Biochemist: What is the target, and where does the binder sit?

Structural biologist: It is a SLAP domain-containing protein from Cytobacillus, possibly just one domain. The binder, a nanobody, is modelled across helices, strands and adjoining loops, mainly through CDR1 and CDR3. The structures and binding effects are all computed estimates that experiments would need to confirm.

Biochemist: Numbering runs sequentially along each chain, with no antibody scheme.

Target: MHSLVFQEKWASTLSEKDRKEIEGIYSQSVPHLQKGMIGFTSIWQAKNHREDLLISVLIQNTTKEAFVLEHTVVSYLAEDGTQLAQHIFTTNQIHVEPNTSMPWTFIFPGAGDVLERGAGRLVLVD

Starting nanobody: QLQLQESGPGLVKPSETLSLTCTVSGGSVSDISKQWGWIRQPPGKGLEWIGHIKYRGSTKYNPSLENRVTISVDTSKNQFSLKLSSVTAADTAVYYCARFRGLGDDDHAWDVRGQGTLVTVSS

In silico complex, binder last:
């Protein structure tokens, strides 16, 4: 059984319409999840005034282990596979249980101009 | 699909009010789940967040500008606007309207921006 979980910060700040949008993305993704892997399903992308690129995804964990971000390399790729940004993430704020999906925003410092290139996707590196 | 277009005078005299309008196409300003607002970039400097309407209708402004700035919505024309009073040469900048996205942190991030319009404050 796979579930969708929101951290308190997300739950308290999302509009009802945005929450329903995420729930819809989740529901459409579940039939296509591959077992035994960490996947990212795109939700939104944005830029801030510090020129950072903000990529919001569902982290989807179908493995038997909790997923955490510790020295974790994540790339943002264009549709053709070109690497648009890459960053190493470490935080104690993310813990995604087995068979759980959770929204999260990855921030790529200084990569805000990438937003102009259109939609991309996140991948784990190794 | 969603497009934002700034309009308004390109030249404003010191001490007067800068007034800009953003026309929204492919979406609705009355969508209370969306956050509409403004950014500017003075010549040769970084981007500066001005303010935006939050998804529940209240407005958040940059503290350095909050005593001079008003953002409002005209649902009948599908537009939102910026008024910045008592301008000086320091307010010369390219002004952009944008759709902001609340992501649970204080980053003031946008996912769609207009092309921008230069406003020069000069006598």
């Amino acid at each position: 059984m796979h579930s969708l979980v929101f951290q308190e910060k997300w739950a308290s700040t999302l509009s009802e319409k945005d929450r329903k949008e995420i729930e819809g993305i989740y529901s459409q993704s579940v039939p296509h999840l591959q077992k035994g892997m960490i996947g990212f399903t795109s939700i939104w992308q944005a830029k801030n005034h510090r020129e950072d690129l903000l990529i919001s995804v569902l982290i989807q964990n179908t493995t038997k282990e909790a997923f955490v971000l510790e020295h974790t390399v994540v790339s943002y790729l264009a549709e053709d596979g070109t690497q648009l940004a890459q960053h190493i993430f470490t935080t104690n704020q993310i813990h995604v249980e087995p068979n759980t999906s959770m929204p999260w925003t990855f921030i790529f410092p200084g990569a805000g101009d990438v937003l102009e290139r259109g939609a991309g996707r996140l991948v784990l590196v190794d | 699909q969603l497009q934002l277009q700034e309009s308004g005078p390109g030249l404003v005299k010191p001490s007067e009010t800068l007034s800009l309008t953003c026309t929204v196409s492919g979406g609705s300003v009355s969508d209370i789940s969306k956050q509409w607002g403004w950014i500017r970039q003075p010549p040769g400097k970084g981007l500066e967040w001005i303010g935006h309407i939050k998804y529940r209708g209240s407005t958040k402004y940059n503290p350095s500008l909050e005593n001079r700035v008003t953002i409002s919505v005209d649902t009948s024309k599908n537009q939102f606007s910026l008024k910045l009073s008592s301008v000086t040469a320091a307010d010369t900048a390219v002004y952009y309207c944008a759709r902001f996205r609340g992501l649970g942190d204080d980053d003031h991030a946008w996912d769609v921006r207009g092309q921008g319009t230069l406003v020069t404050v000069s006598s």

The first step is H108Q, in the binder's CDR3. What happens?

Structural biologist: It ranks about the same, so the start remains the running best. Histidine only grazes target K47, N48 and H49, whereas glutamine hydrogen-bonds to H49. Neighboring contacts shift too, with binder D106 replacing D107 as the salt-bridge partner of target R50, so gains and losses may cancel.

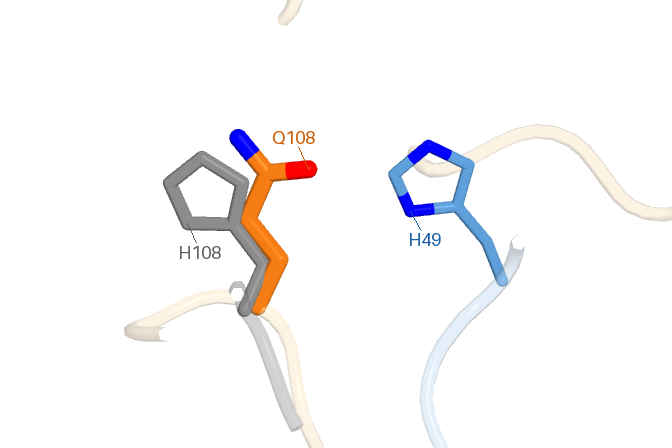
H108Q beside target H49, with the old side chain gray, the new one orange and target residues blue. Each close-up shows one of several predicted models, with close polar atoms joined by dashes; the discussion ignores those that don't recur across predictions.

Biochemist: What about G104H, in the same loop?

Structural biologist: The modelled interaction is essentially unchanged, and glycine stays. A faint contact with target K9 and T13 gives way to a faint one with T105. Binder L103 gains target L14, while binder Y55 loses target S15.

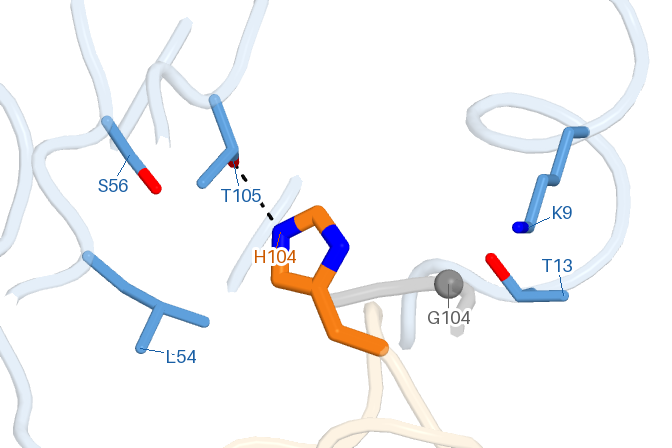
G104H with target K9, T13, L54, S56 and T105.

Biochemist: And S33R, in CDR1?

Structural biologist: It ranks worse and is dropped. Serine rests against target K17, and arginine keeps that contact while adding S15. The contacts alone don't explain the decline, though a positive charge beside K17 may be unwelcome.

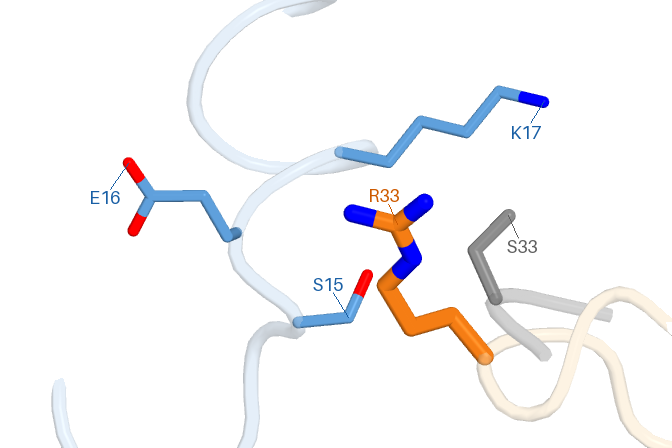
S33R with target S15, E16 and K17.

Biochemist: How does L103W fare in CDR3?

Structural biologist: It ranks level with the running best, so leucine stays. Tryptophan retains leucine's contact with target W44 and also reaches W10 and L14, but binder D107 loses target L54. The extra hydrophobic surface brings no net predicted benefit.

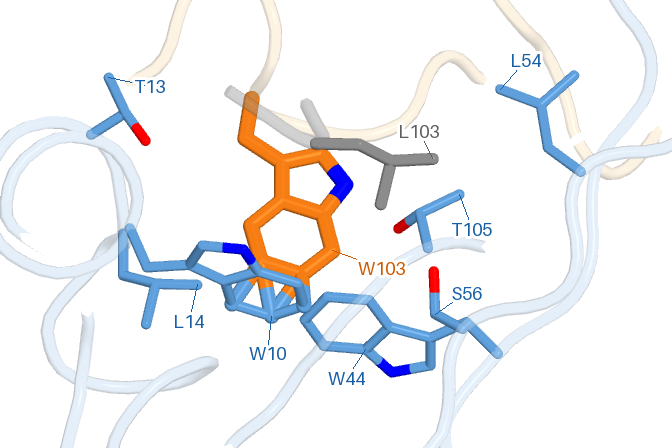
L103W among target residues including W10, L14 and W44.

Biochemist: What do G104P and D106V do together in CDR3?

Structural biologist: The modelled interaction gets far stronger, making this the running best. Where glycine only skimmed the surface, proline nestles against target K9, W10 and T13. Aspartate had no lasting partner, while valine meets target L54. Binder D105 also gains a salt bridge to target K9, although binder Y55, D107 and A109 lose some packing.

Proline may stiffen the loop, and valine probably suits a nonpolar patch better than a carboxylate does. Because they arrive together, neither can take the credit alone.

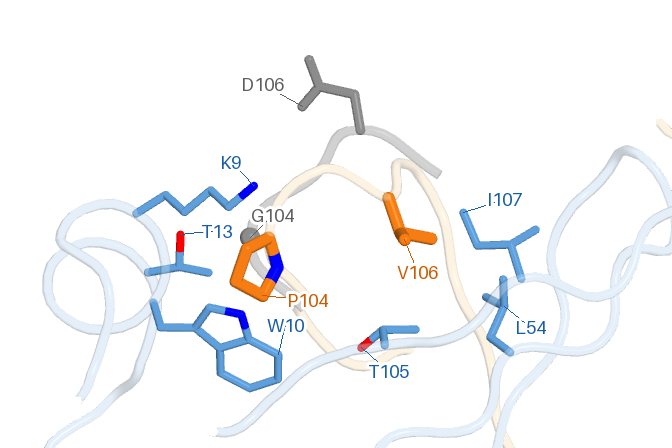
G104P and D106V with target K9, W10, T13, L54, T105 and I107.

Biochemist: On that background, what about S33G in CDR1 with D111W in CDR3?

Structural biologist: The pair ranks far worse and is discarded. Glycine gives up serine's packing against target K17 and only brushes S15 and D18. Tryptophan keeps aspartate's contact with target A46 and adds W44. The cost could come from a looser CDR1, from bulk in CDR3, or both.

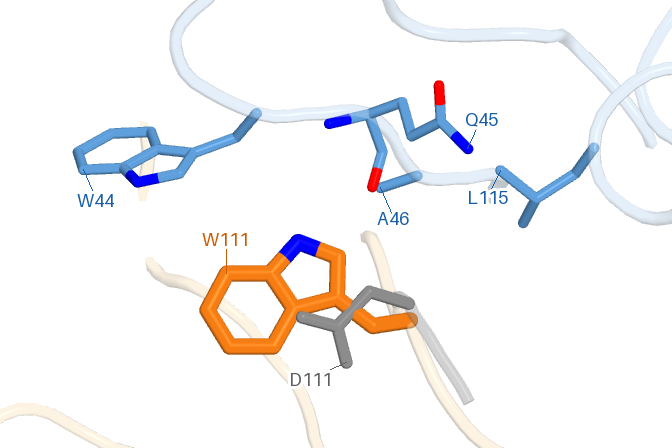
D111W with target W44, Q45, A46 and L115.

Biochemist: And K34F, in CDR1?

Structural biologist: It is computed to be favorable and joins the running best. The lysine formed a salt bridge with target D18 at the start, but by now it has no steady partner, and phenylalanine finds none either. Next door, binder S33 trades packing against target K17 for a hydrogen bond to D18. The benefit may therefore be indirect, through the loop's shape.

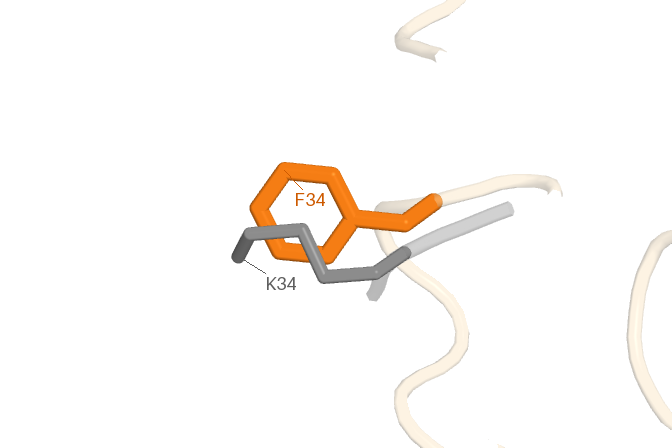
K34F, with no target residue near enough to draw.

Biochemist: The next step combines R101L and H108S in CDR3. How does it rank?

Structural biologist: Far worse, so neither is kept. Arginine pairs with target D18 and leans on W44, while leucine loses the salt bridge and hardly reaches W44, Q45 and A46. Serine at binder 108 is as loosely engaged as histidine was. Losing arginine looks the likelier cause, but this step doesn't isolate it.

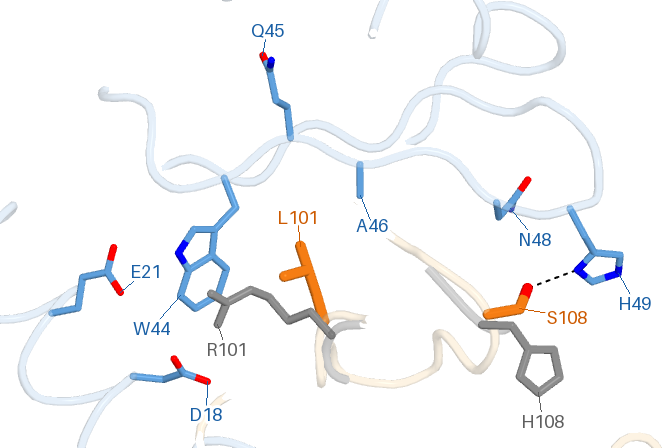
R101L and H108S with target residues including D18, W44, N48 and H49.

Biochemist: What does S33N do in CDR1?

Structural biologist: It is predicted to destabilize the complex greatly, and serine stays. In the running best, serine hydrogen-bonds to both target S15 and D18. Asparagine keeps the S15 bond and lies against K17 but loses D18, suggesting that its longer amide fits this spot less well than a hydroxyl.

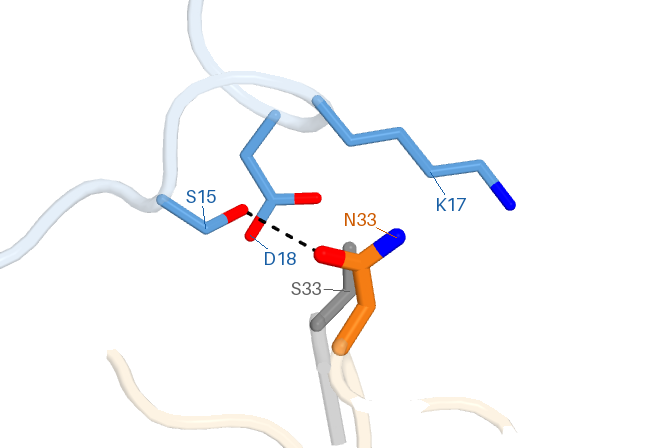
S33N with target S15, K17 and D18.

Biochemist: And S33K?

Structural biologist: That variant is expected to be a much weaker binder and is set aside. Lysine runs along target K17 and D18 and forms a salt bridge with E21, but serine's hydrogen bonds vanish. Binder D107 also loses its salt bridge to target R50, while binder L103 gains target L54. The new contacts apparently cannot repay those losses.

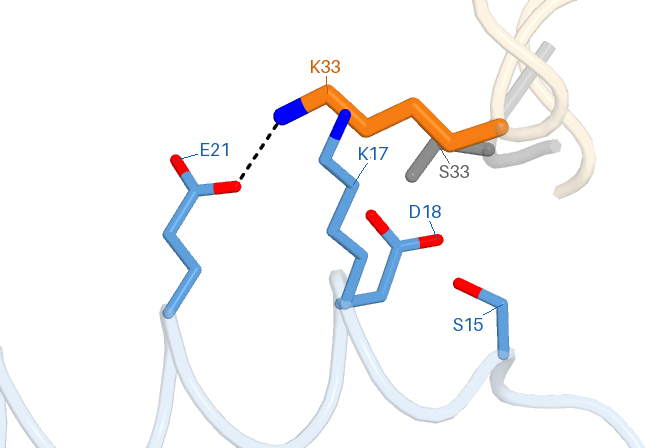
S33K with target S15, K17, D18 and E21.

Biochemist: What about V106W, in CDR3?

Structural biologist: It is computed to be roughly neutral, so valine remains. Valine now contacts target L54 and I107. Tryptophan spreads over target W44, Q45, A46, L54 and T105 and hydrogen-bonds to S56, but leaves I107, and binder D105 loses its packing against target K9. This strand surface seems to accept either hydrophobic residue without rewarding size.

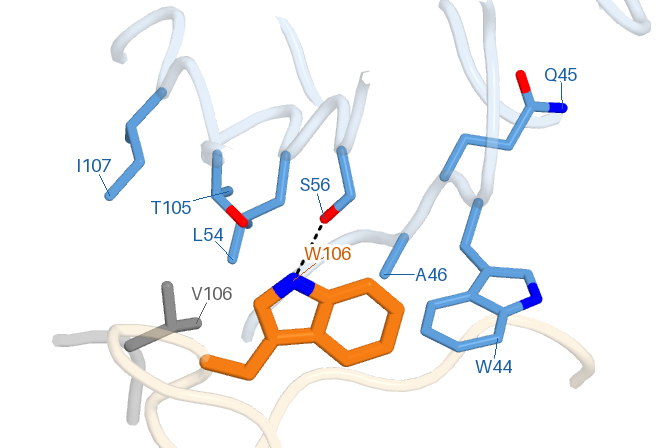
V106W with target W44, Q45, A46, L54, S56, T105 and I107.

Biochemist: How do I32W in CDR1 and R101Y in CDR3 fare together?

Structural biologist: They rank far worse and are not carried forward. Beforehand, isoleucine sits against target S15, and arginine engages target D18 and W44. Afterwards the binder cannot be placed reliably, so there are no new contacts to interpret, and either substitution could be responsible.

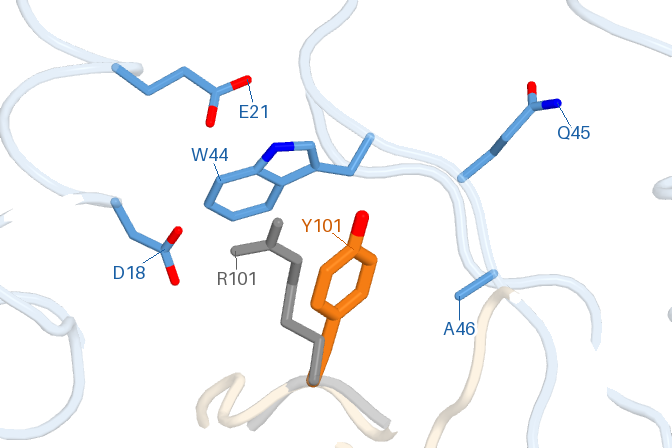
R101Y with target D18, E21, W44, Q45 and A46.

Biochemist: And S30K, in CDR1?

Structural biologist: The ranking hardly moves, and the running best stands. Neither serine nor lysine makes a persistent contact with the target, which probably explains the tolerance.

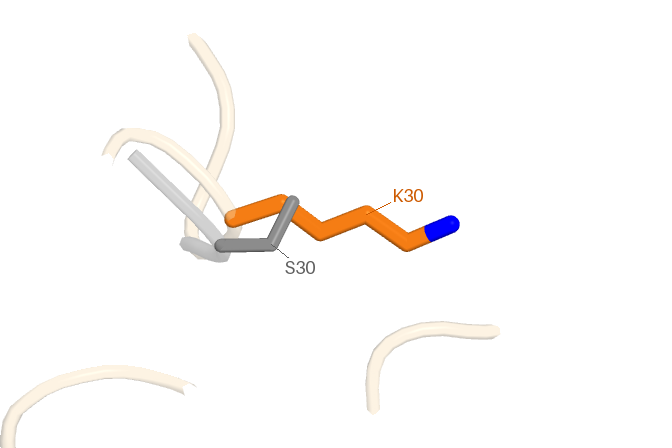
S30K, with no target residue close enough to show.

Biochemist: What happens with L103G, in CDR3?

Structural biologist: The modelled interaction gets much weaker, so leucine is retained. Its packing against target W44 disappears, leaving glycine with a glancing contact to T13. Binder P104 and D105 also lose packing against target T13 and K9, respectively, although binder A109 gains target N48 and L54. Since tryptophan was tolerated earlier, a substantial hydrophobic side chain here probably helps seat the loop.

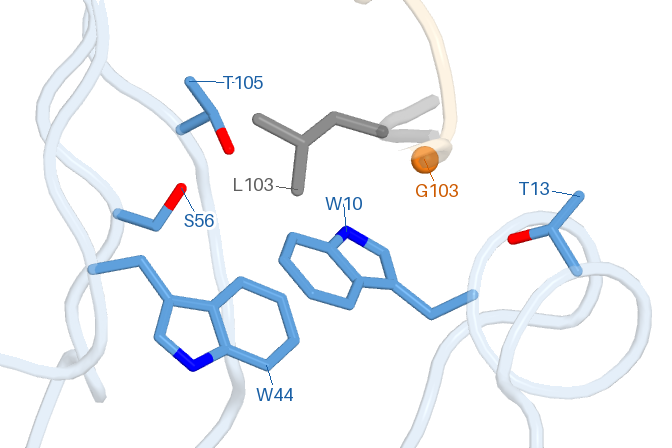
L103G with target W10, T13, W44, S56 and T105.

Biochemist: And W110F, further along CDR3?

Structural biologist: It is predicted to stabilize the complex and becomes the running best. Both residues make a backbone-to-backbone hydrogen bond with target K47 and lie against K47 and N48, but phenylalanine drops the contact with H49. The smaller ring may fit more easily, though the contacts don't establish why.

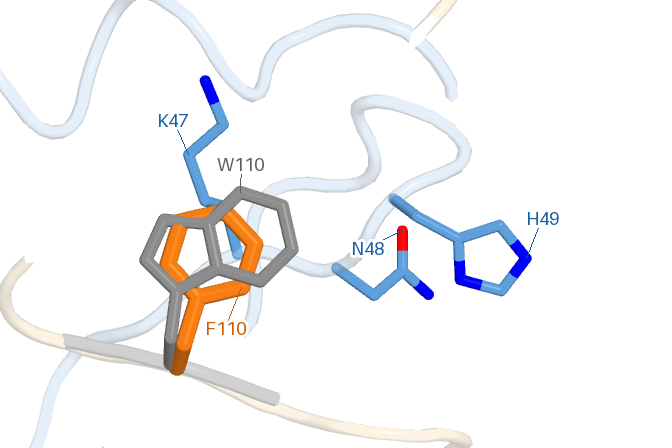
W110F with target K47, N48 and H49.

Biochemist: Which design ranks best overall?

Structural biologist: The one carrying K34F, G104P, D106V and W110F. It ranks far better than the start, and its interface is predicted with confidence.

Final nanobody: QLQLQESGPGLVKPSETLSLTCTVSGGSVSDISFQWGWIRQPPGKGLEWIGHIKYRGSTKYNPSLENRVTISVDTSKNQFSLKLSSVTAADTAVYYCARFRGLPDVDHAFDVRGQGTLVTVSS

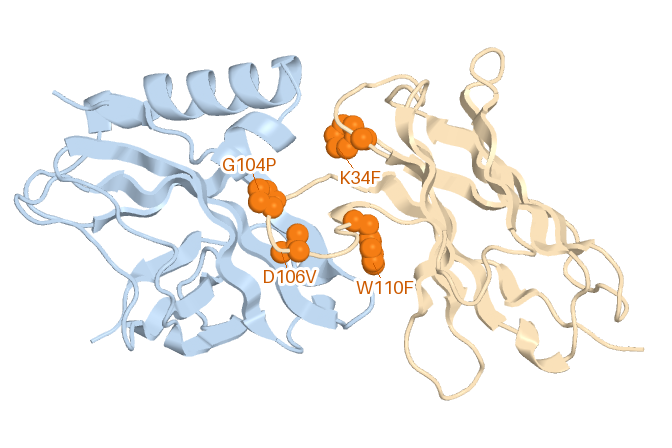
The whole final complex, with the target pale blue, the binder pale orange and side chains that differ from the start as orange spheres.

Biochemist: So what does this target want from a binder?

Structural biologist: The predictions favor a hydrophobic center in CDR3: L103 against target W10 and W44, with the jointly introduced P104 against target K9, W10 and T13 and V106 against target L54 and I107. Complementary charges surround it, as binder R101, D105, D107 and D31 pair with target D18, K9, R50 and K17, respectively.

They also favor serine at binder 33 for hydrogen bonds to target S15 and D18, and phenylalanine at binder 34, perhaps for loop support. At binder 110, whose backbone bonds to target K47, phenylalanine is preferred to tryptophan.

On the binder, they argue against longer polar or positive side chains at 33, removing the side chain at 103 and, less certainly, replacing R101, which changes only in paired substitutions. Tryptophan at 103 or 106 adds contacts without a better ranking, so fit appears to matter more than bulk.